# Antibody loops against a phage head-to-tail stopper

The target was the head-to-tail stopper from Laroyevirus, possibly just one domain of the protein. Its site combined an extended loop, running through I9, S10, S11, M12, V13, G14, P15 and D16, with strand residues including F6, D7, K44, M49, W59, M61 and R63.

Target sequence: MIRVDFDVISSMVGPDIPPQRLPHAPRVGDEIELAASGDVFTVKTVTWMLPETIHDEAWVMVRLI

The binder was an antibody Fv with a heavy chain (HC) and a light chain (LC).

Starting design: VH: QVQLQESGPGLVKPSETLSLTCTVSGGSLNGGSSKSTWIRQSPGKGLEWIGHIFRSGLTEYNPSLKSRLTISIDTSKTQFSLKLSSVTAADTAIYYCVRKNTEELVYIWGQGTMVTVSS VL: DIQMTQSPSSLSASVGDRVTITCQASQDIDNHLNWYQQKPGKAPKLLIYDASKLLTGVPSRFSGSGSGTDFTFTISSLQPEDIATYFCQHLDDTSWAFGGGTKVEIK

Predicted structure:
């Protein structure tokens, strides 16, 4: 499982998505659907955040449109 | 229910550091995707995005301000802050803090605070 | 960076007039353009998002249209309480870009 944080960058209105633990990082072009609202977003960028030490986990910032 | 309030000195001397705090009430800064944002407005440049900080501490800054700019967050105090060093008259503006969290569907703006840079 | 060119910078109209404000993006931004109203001494208030969607509680006389690079904001029948400055705004990958604003006054 990997920690994924989301940033919805295309709209001033809409949900703020809490961090998720996913089996894989999303890829650019993937669609993300929110079950509660049915909103669908497209992954624009995936940025890997590398920690300073090997003892900490890498995480991913995903930007959605 | 969620409210943002800017605070800090209204007058700053040239070459000094402008320092502002945004206090968030009725909400939390613990949303990992939430952005805490600074915007300013001046007669010369209108509305200008300064930068933002995520709960993670990740920052993104306006390139024109980046060399003088620090944005920080203190989630335990529900506060985030702005420091802009080496100010000039061009930094005279109304400064707004702006935020959307996991419980809000829209961005919430503070009332704004006027900062004048003058000797 | 994406620049937003807004016109006109100011206008004067009578109550009941149709008012039109335009905003041009320096490159294709699809429908990712928003419109704000700002009254003196107040923070900007979002009216329209995603080019044409009215925020809940915004009067229906306000509308937006366009996609790509050319966008239009319309007040179908100007009211006295609509005296304000209006801004277009685009949110790109990391930053916010604002138009220069349009000051709307009553004749």

Numbering is sequential along each chain, rather than by an antibody convention. Binder residues are marked HC or LC, and unmarked residues belong to the target. Every structure and effect described here was computed, and none was measured. Each candidate was made from the best design so far, the incumbent, and compared with it.

## CDR-H3, CDR-L3 and CDR-H2

The first candidate changed E to N at position 104 of the HC, in CDR-H3, where the glutamate had no consistent contact with the target. The mutation was predicted to be tolerated, and the incumbent stayed. Asparagine made no lasting contact either, while HC T102 lost its packing against D16. The negative charge appeared dispensable here.

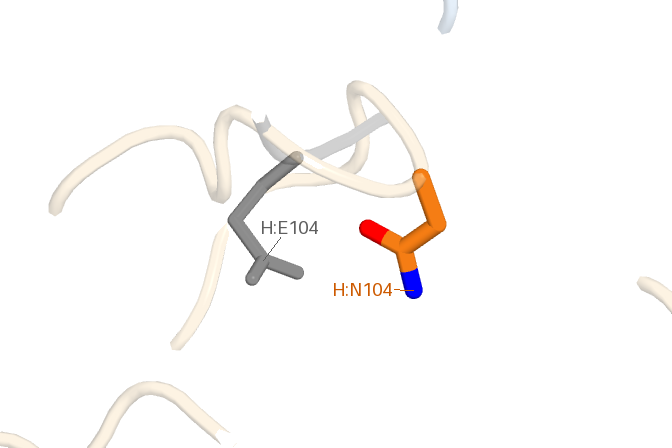
HC E to N at position 104, with the old binder laid onto the new pose and no target residue near enough to draw; close-ups show old side chains in gray, new ones in orange and target residues in blue. Here and below, any dashes link polar atoms that lie close in one sampled model; the text goes by what most predictions agree on, which may be fewer bonds.

In CDR-L3, LC D93 lay against I9 and formed a salt bridge with K44. Changing D to S at position 93 left the ranking about the same, and serine was not adopted. It still touched I9, but the salt bridge disappeared, as did the contact between LC L91 and I9. The charge pair probably contributed little, as is common when water competes for both partners.

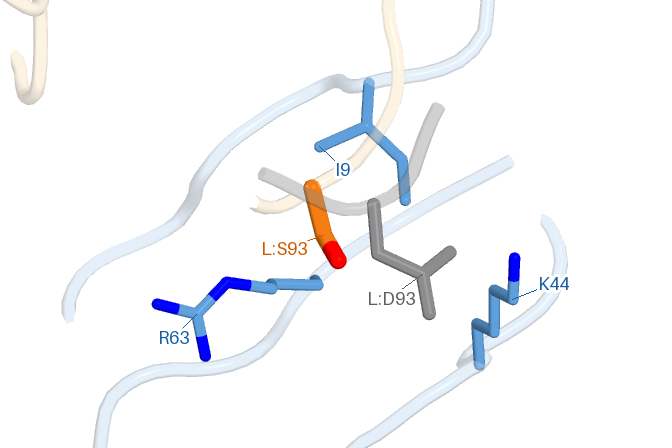
LC D to S at position 93, with target I9, K44 and R63.

Two HC mutations came together: F to Y at position 54, in CDR-H2, and V to R at position 106, in CDR-H3. The phenylalanine had rested against D7 and M61, and the valine against V13. The calculation showed no clear preference, so neither was kept. Tyrosine retained the ring's contacts and added a hydrogen bond to D7, while arginine only grazed M12 and V13. HC K100 also gained a hydrogen bond to the P15 backbone. New polar bonds may have offset poorer hydrophobic packing, but the effects could not be separated.

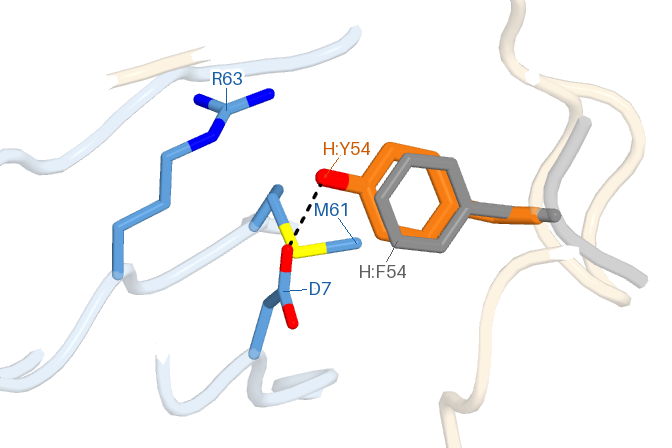
HC F to Y at position 54, with target D7, M61 and R63.

Next came L to E at position 105 of the HC, a CDR-H3 residue whose backbone hydrogen-bonded to that of G14. This gave a predicted gain and became the incumbent. Glutamate preserved the bond and added packing against G14 and P15, while LC H32 reached I65. With no salt bridge involved, a closer fit to the target loop seemed the likelier explanation.

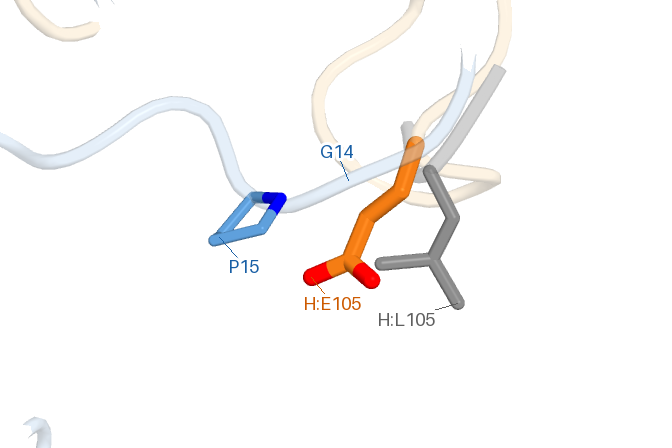
HC L to E at position 105, with target G14 and P15.

## The methionine surfaces and their surroundings

HC L58, in CDR-H2, covered M49 and M61 on the target's strands. The candidate with L to T at position 58 was predicted to bind worse and was dropped. Threonine touched M49 but no longer M61, and LC H32 lost I65. A shorter, more polar side chain probably covered this hydrophobic patch less well.

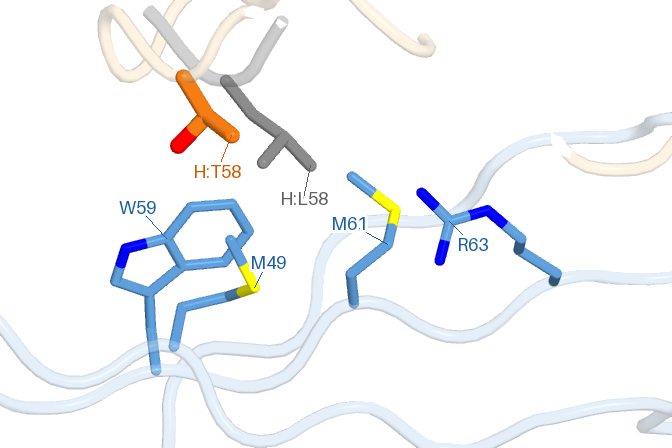
HC L to T at position 58, with target M49, W59, M61 and R63.

The following candidate combined S to I at position 33 in CDR-H1 with H to F at position 32 in CDR-L1. HC S33 had hydrogen-bonded to the F6 backbone, and LC H32 had bonded to the S10 backbone while touching S10 and I65. The pair was disfavored by the calculation and discarded. Isoleucine contacted D5, F6 and M61, its backbone bonded to D16, and HC K35 gained packing against D7. Phenylalanine kept only the packing with S10. Both new side chains were unable to hydrogen-bond, which may have outweighed the added contacts, though neither could be blamed individually.

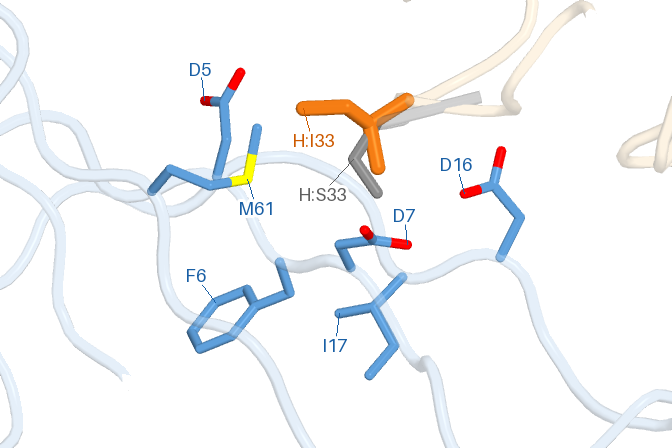
HC S to I at position 33, with target D5, F6, D7, D16, I17 and M61.

HC Y107, in CDR-H3, sat against M12. With Y to W at position 107, the design ranked about level, and tyrosine stayed. Tryptophan also met M12, while LC H32 lost I65. The larger ring apparently found nothing further to grip.

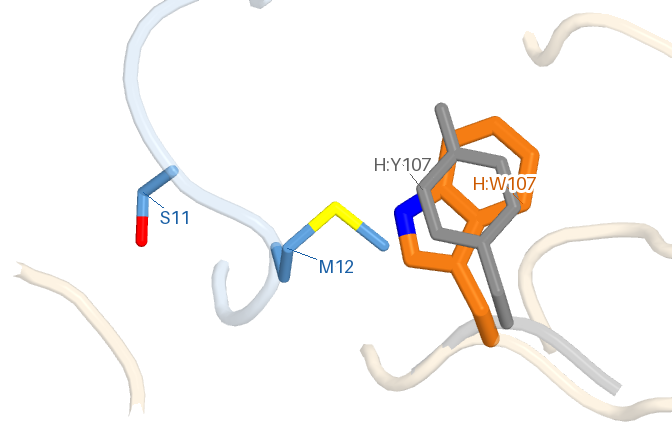
HC Y to W at position 107, with target S11 and M12.

D to S at position 93 of the LC was then tried on the current incumbent, where the aspartate touched I9 and K44 and its backbone bonded to R63. Again the mutation was predicted to be tolerated and was not retained. Serine merely brushed I9 and R63, reinforcing the inference that this aspartate carried little of the interface.

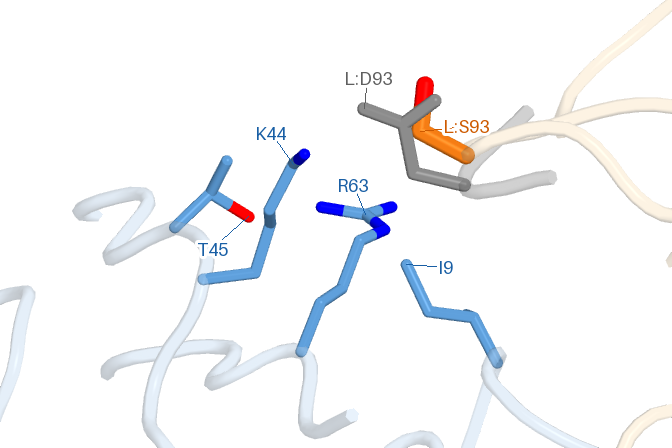
LC D to S at position 93, with target I9, K44, T45 and R63.

## CDR-H1 near D16, and the hydrophobic contacts beyond it

HC S34 donated a hydrogen bond to D16. Changing S to R at position 34 produced a predicted loss, leaving the incumbent in place. Arginine made only glancing contact with D16, although LC D93 gained packing against R63. Despite its complementary charge, the long side chain probably fitted less well than a compact hydroxyl.

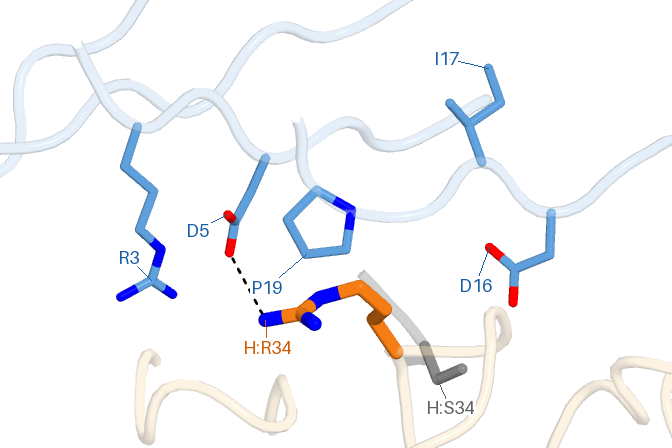
HC S to R at position 34, with target R3, D5, D16, I17 and P19.

Another candidate paired S to L at position 33 with S to R at position 34, replacing the HC serines that bonded to the F6 backbone and to D16. It ranked lower and was set aside. This time arginine formed salt bridges with D5 and D16, while leaucine's place at the F6 backbone went unfilled and it scarcely reached D16. The salt bridges evidently did not make up for what was lost. Since arginine alone had also been disfavored, leucine's share remained uncertain.

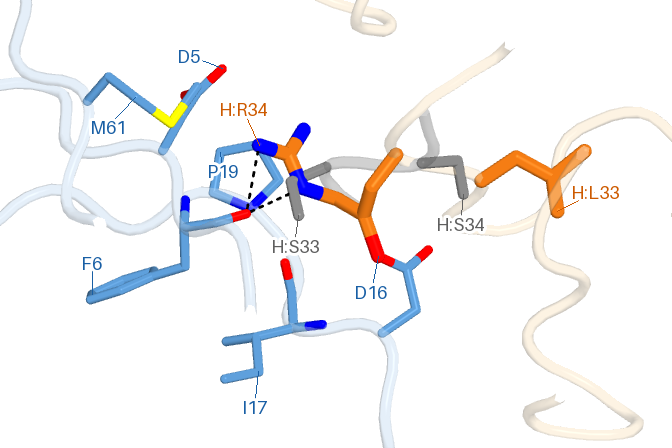
HC S to L at position 33 and S to R at position 34, with the old binder laid onto the new pose, beside target D5, F6, D16, I17, P19 and M61.

Y to V at position 107 of the HC removed the ring lying against M12. Predicted binding was essentially unchanged, and the incumbent remained. Valine still touched M12 and added a hydrogen bond between their backbones. Elsewhere, LC H32 lost I65 and its bond to S10, and LC D50 lost its bond to S11. Together with the tryptophan result, this suggested that hydrophobic side chains of quite different sizes could serve.

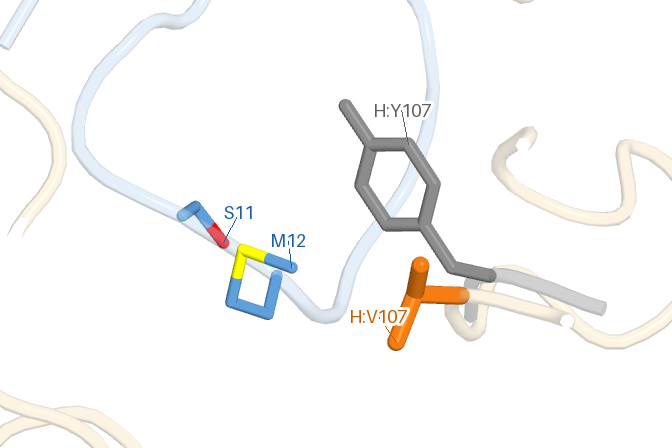
HC Y to V at position 107, with target S11 and M12.

The next mutation was S to N at position 33 of the HC, the serine bonded to the F6 backbone. It was favored by the calculation and carried forward. Asparagine kept that bond, touched D5 and bonded to D16 through its own backbone. Isoleucine had made similar additions but lost the F6 bond, so the advantage plausibly lay in extending the contact while still satisfying the target's backbone.

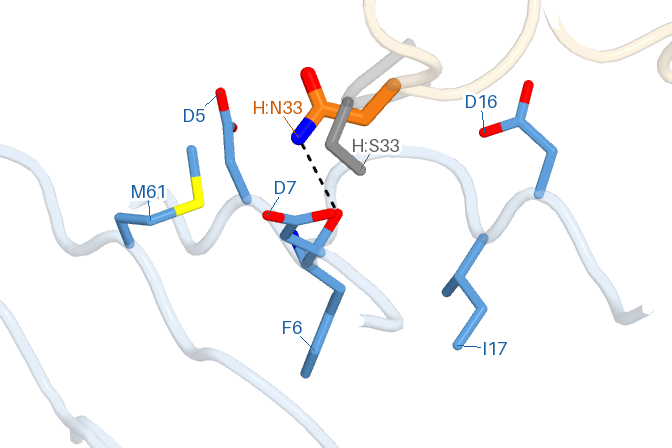
HC S to N at position 33, with target D5, F6, D7, D16, I17 and M61.

In this incumbent, HC L58 rested against M49. Changing L to G at position 58 caused a large predicted loss, and leucine was retained. Glycine hardly reached M49 or W59, although LC L91 gained contact with S11. The progression from leucine through threonine to glycine suggested a need for hydrophobic bulk. Glycine may also have loosened the loop.

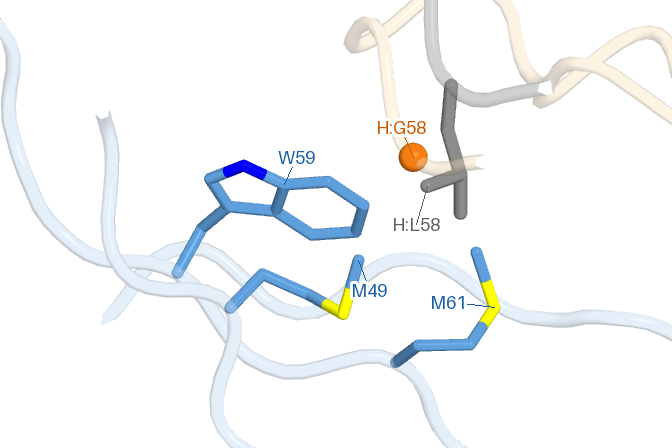
HC L to G at position 58, with target M49, W59 and M61.

## CDR-H3 and the light chain along the target loop

HC T102 lay against D16. The candidate with T to N at position 102 ranked alongside the incumbent and did not replace it. Asparagine made the same contact, so either small polar residue seemed adequate.

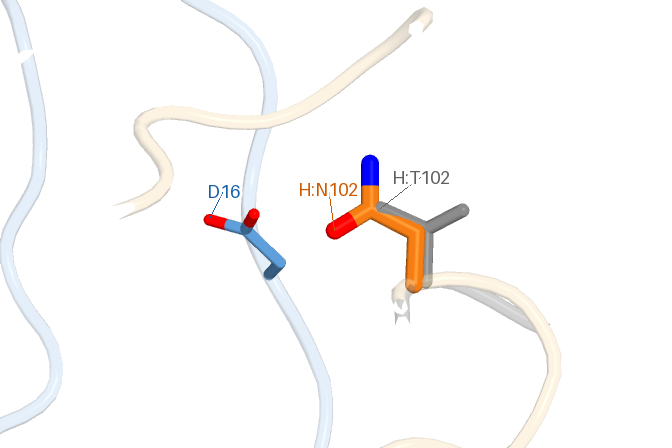
HC T to N at position 102, with target D16.

HC K100 hydrogen-bonded to the G14 backbone. K to Q at position 100 was predicted to be damaging and was not taken forward. Glutamine kept that bond, so the contacts did not explain the loss. One possibility was that lysine's positive charge suited the nearby backbone carbonyls and acidic D16.

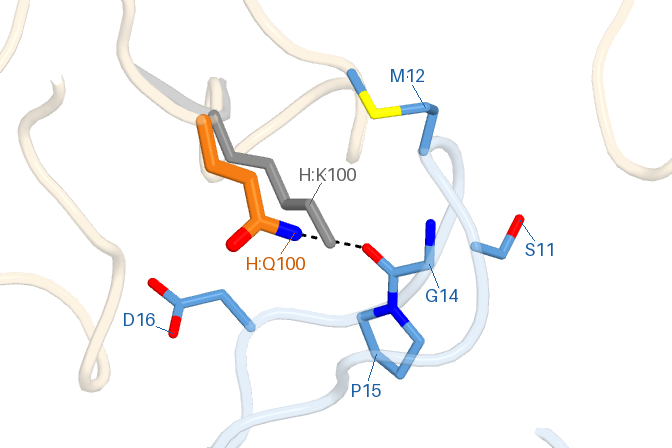
HC K to Q at position 100, with target S11, M12, G14, P15 and D16.

Two LC mutations followed, T to K at position 94 and S to G at position 95, at CDR-L3 positions with no persistent target contact. The design was predicted to bind better and became the incumbent. Neither new residue engaged the target directly. However, HC K100 gained a hydrogen bond to S11 and packing against V13, and the LC L91 backbone bonded to S10. Meanwhile, HC N33 gave up its D5 and D16 contacts, and LC H32 its bond to S10. The pair may have helped by reseating the loops, but neither mutation was tested alone.

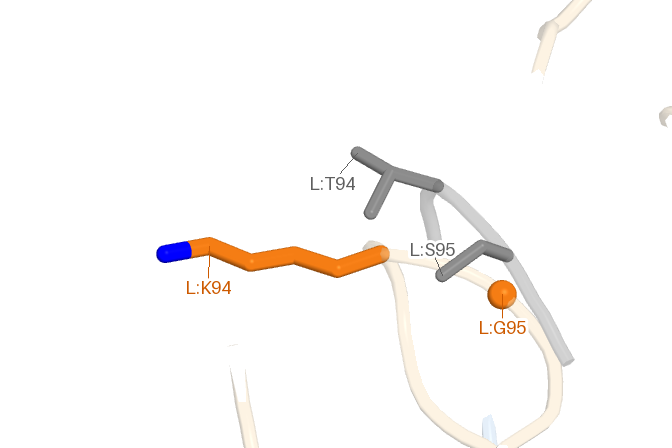
LC T to K at position 94 and S to G at position 95, with no target residue near enough to draw.

HC E104 still lacked a regular partner on the target when E to T at position 104 was tried. This candidate ranked higher and took over as incumbent. Threonine also stayed clear of the target, and HC K100 lost its packing against V13, so the contacts offered no explanation. Asparagine had removed the same charge without benefit in an earlier background, leaving an effect on loop shape as one possibility.

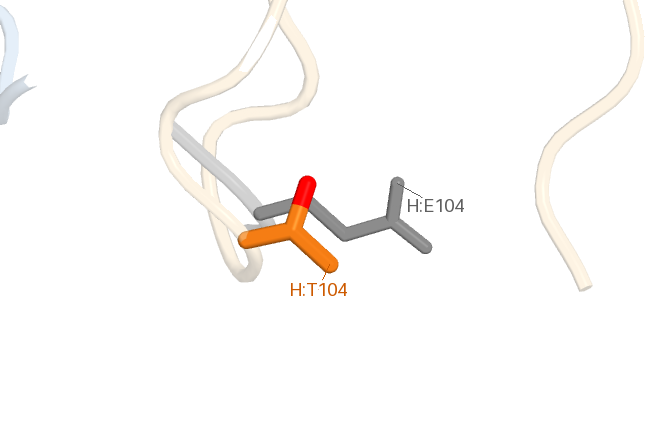
HC E to T at position 104, with no target residue near enough to draw.

K to S at position 100 of the HC was combined with N to D at position 34 of the LC. By then the lysine bonded to the S11 side chain and the S11 and G14 backbones, and formed a salt bridge with D16. The asparagine, in CDR-L1, touched M12. The pair was strongly disfavored by the calculation and rejected. Serine had no sustained target contact, while aspartate remained against M12. LC L91 lost its hold on S10, although HC N33 regained D5 and D16 and HC T102 touched D16. Losing the lysine network and placing a charge beside methionine were both plausible costs, but their shares were unresolved.

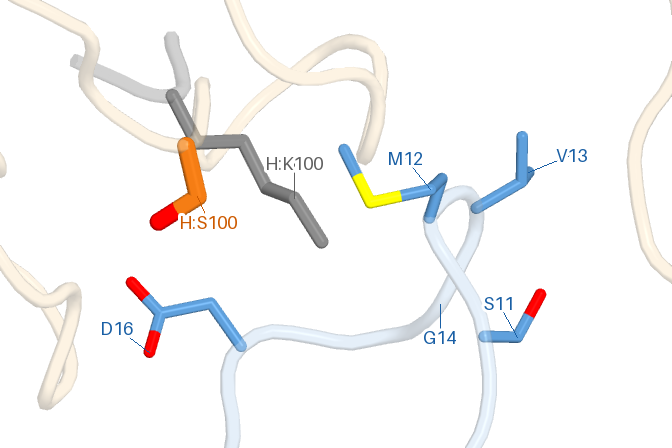
HC K to S at position 100, with target S11, M12, V13, G14 and D16.

## The whole interface

The best design carried HC N33, T104 and E105 together with LC K94 and G95. It showed a large predicted gain over the start, and its interface was modelled with confidence.

Final design: VH: QVQLQESGPGLVKPSETLSLTCTVSGGSLNGGNSKSTWIRQSPGKGLEWIGHIFRSGLTEYNPSLKSRLTISIDTSKTQFSLKLSSVTAADTAIYYCVRKNTETEVYIWGQGTMVTVSS VL: DIQMTQSPSSLSASVGDRVTITCQASQDIDNHLNWYQQKPGKAPKLLIYDASKLLTGVPSRFSGSGSGTDFTFTISSLQPEDIATYFCQHLDDKGWAFGGGTKVEIK

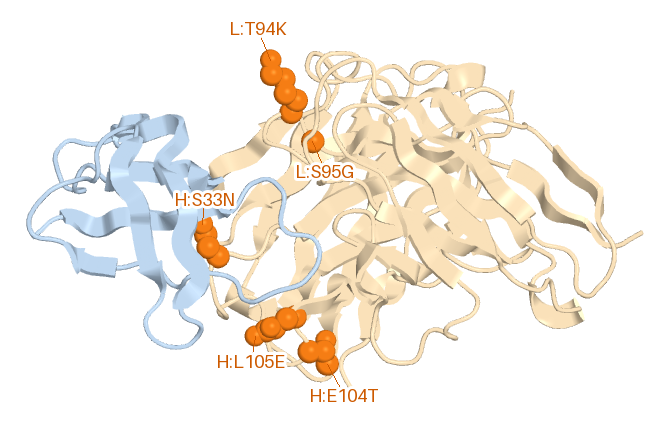
The whole final complex, with the target in pale blue, the binder in pale orange and side chains differing from the start as orange spheres.

For this target, the predictions favored hydrophobic cover on the strands and well-placed hydrogen bonds along the loop. The clearest preferences were leucine at HC 58, against M49 and W59, and lysine at HC 100, among S11, G14 and D16. CDR-H1 did best with compact polar residues: asparagine at HC 33 for the F6 backbone and serine at HC 34 for D16. Glutamate at HC 105 was favored beside G14 and P15. HC T104 and the LC K94 and G95 pair were advantageous in the calculation without directly engaging the target.

There was more latitude at HC 107, where tyrosine, tryptophan and valine all met M12, and at HC 102 and LC 93, where other small polar residues were tolerated. The predictions argued against shrinking HC 58, removing the lysine at HC 100 or putting arginine at HC 34. They also disfavored combinations that traded hydrogen bonds to the target's backbone for hydrophobic bulk.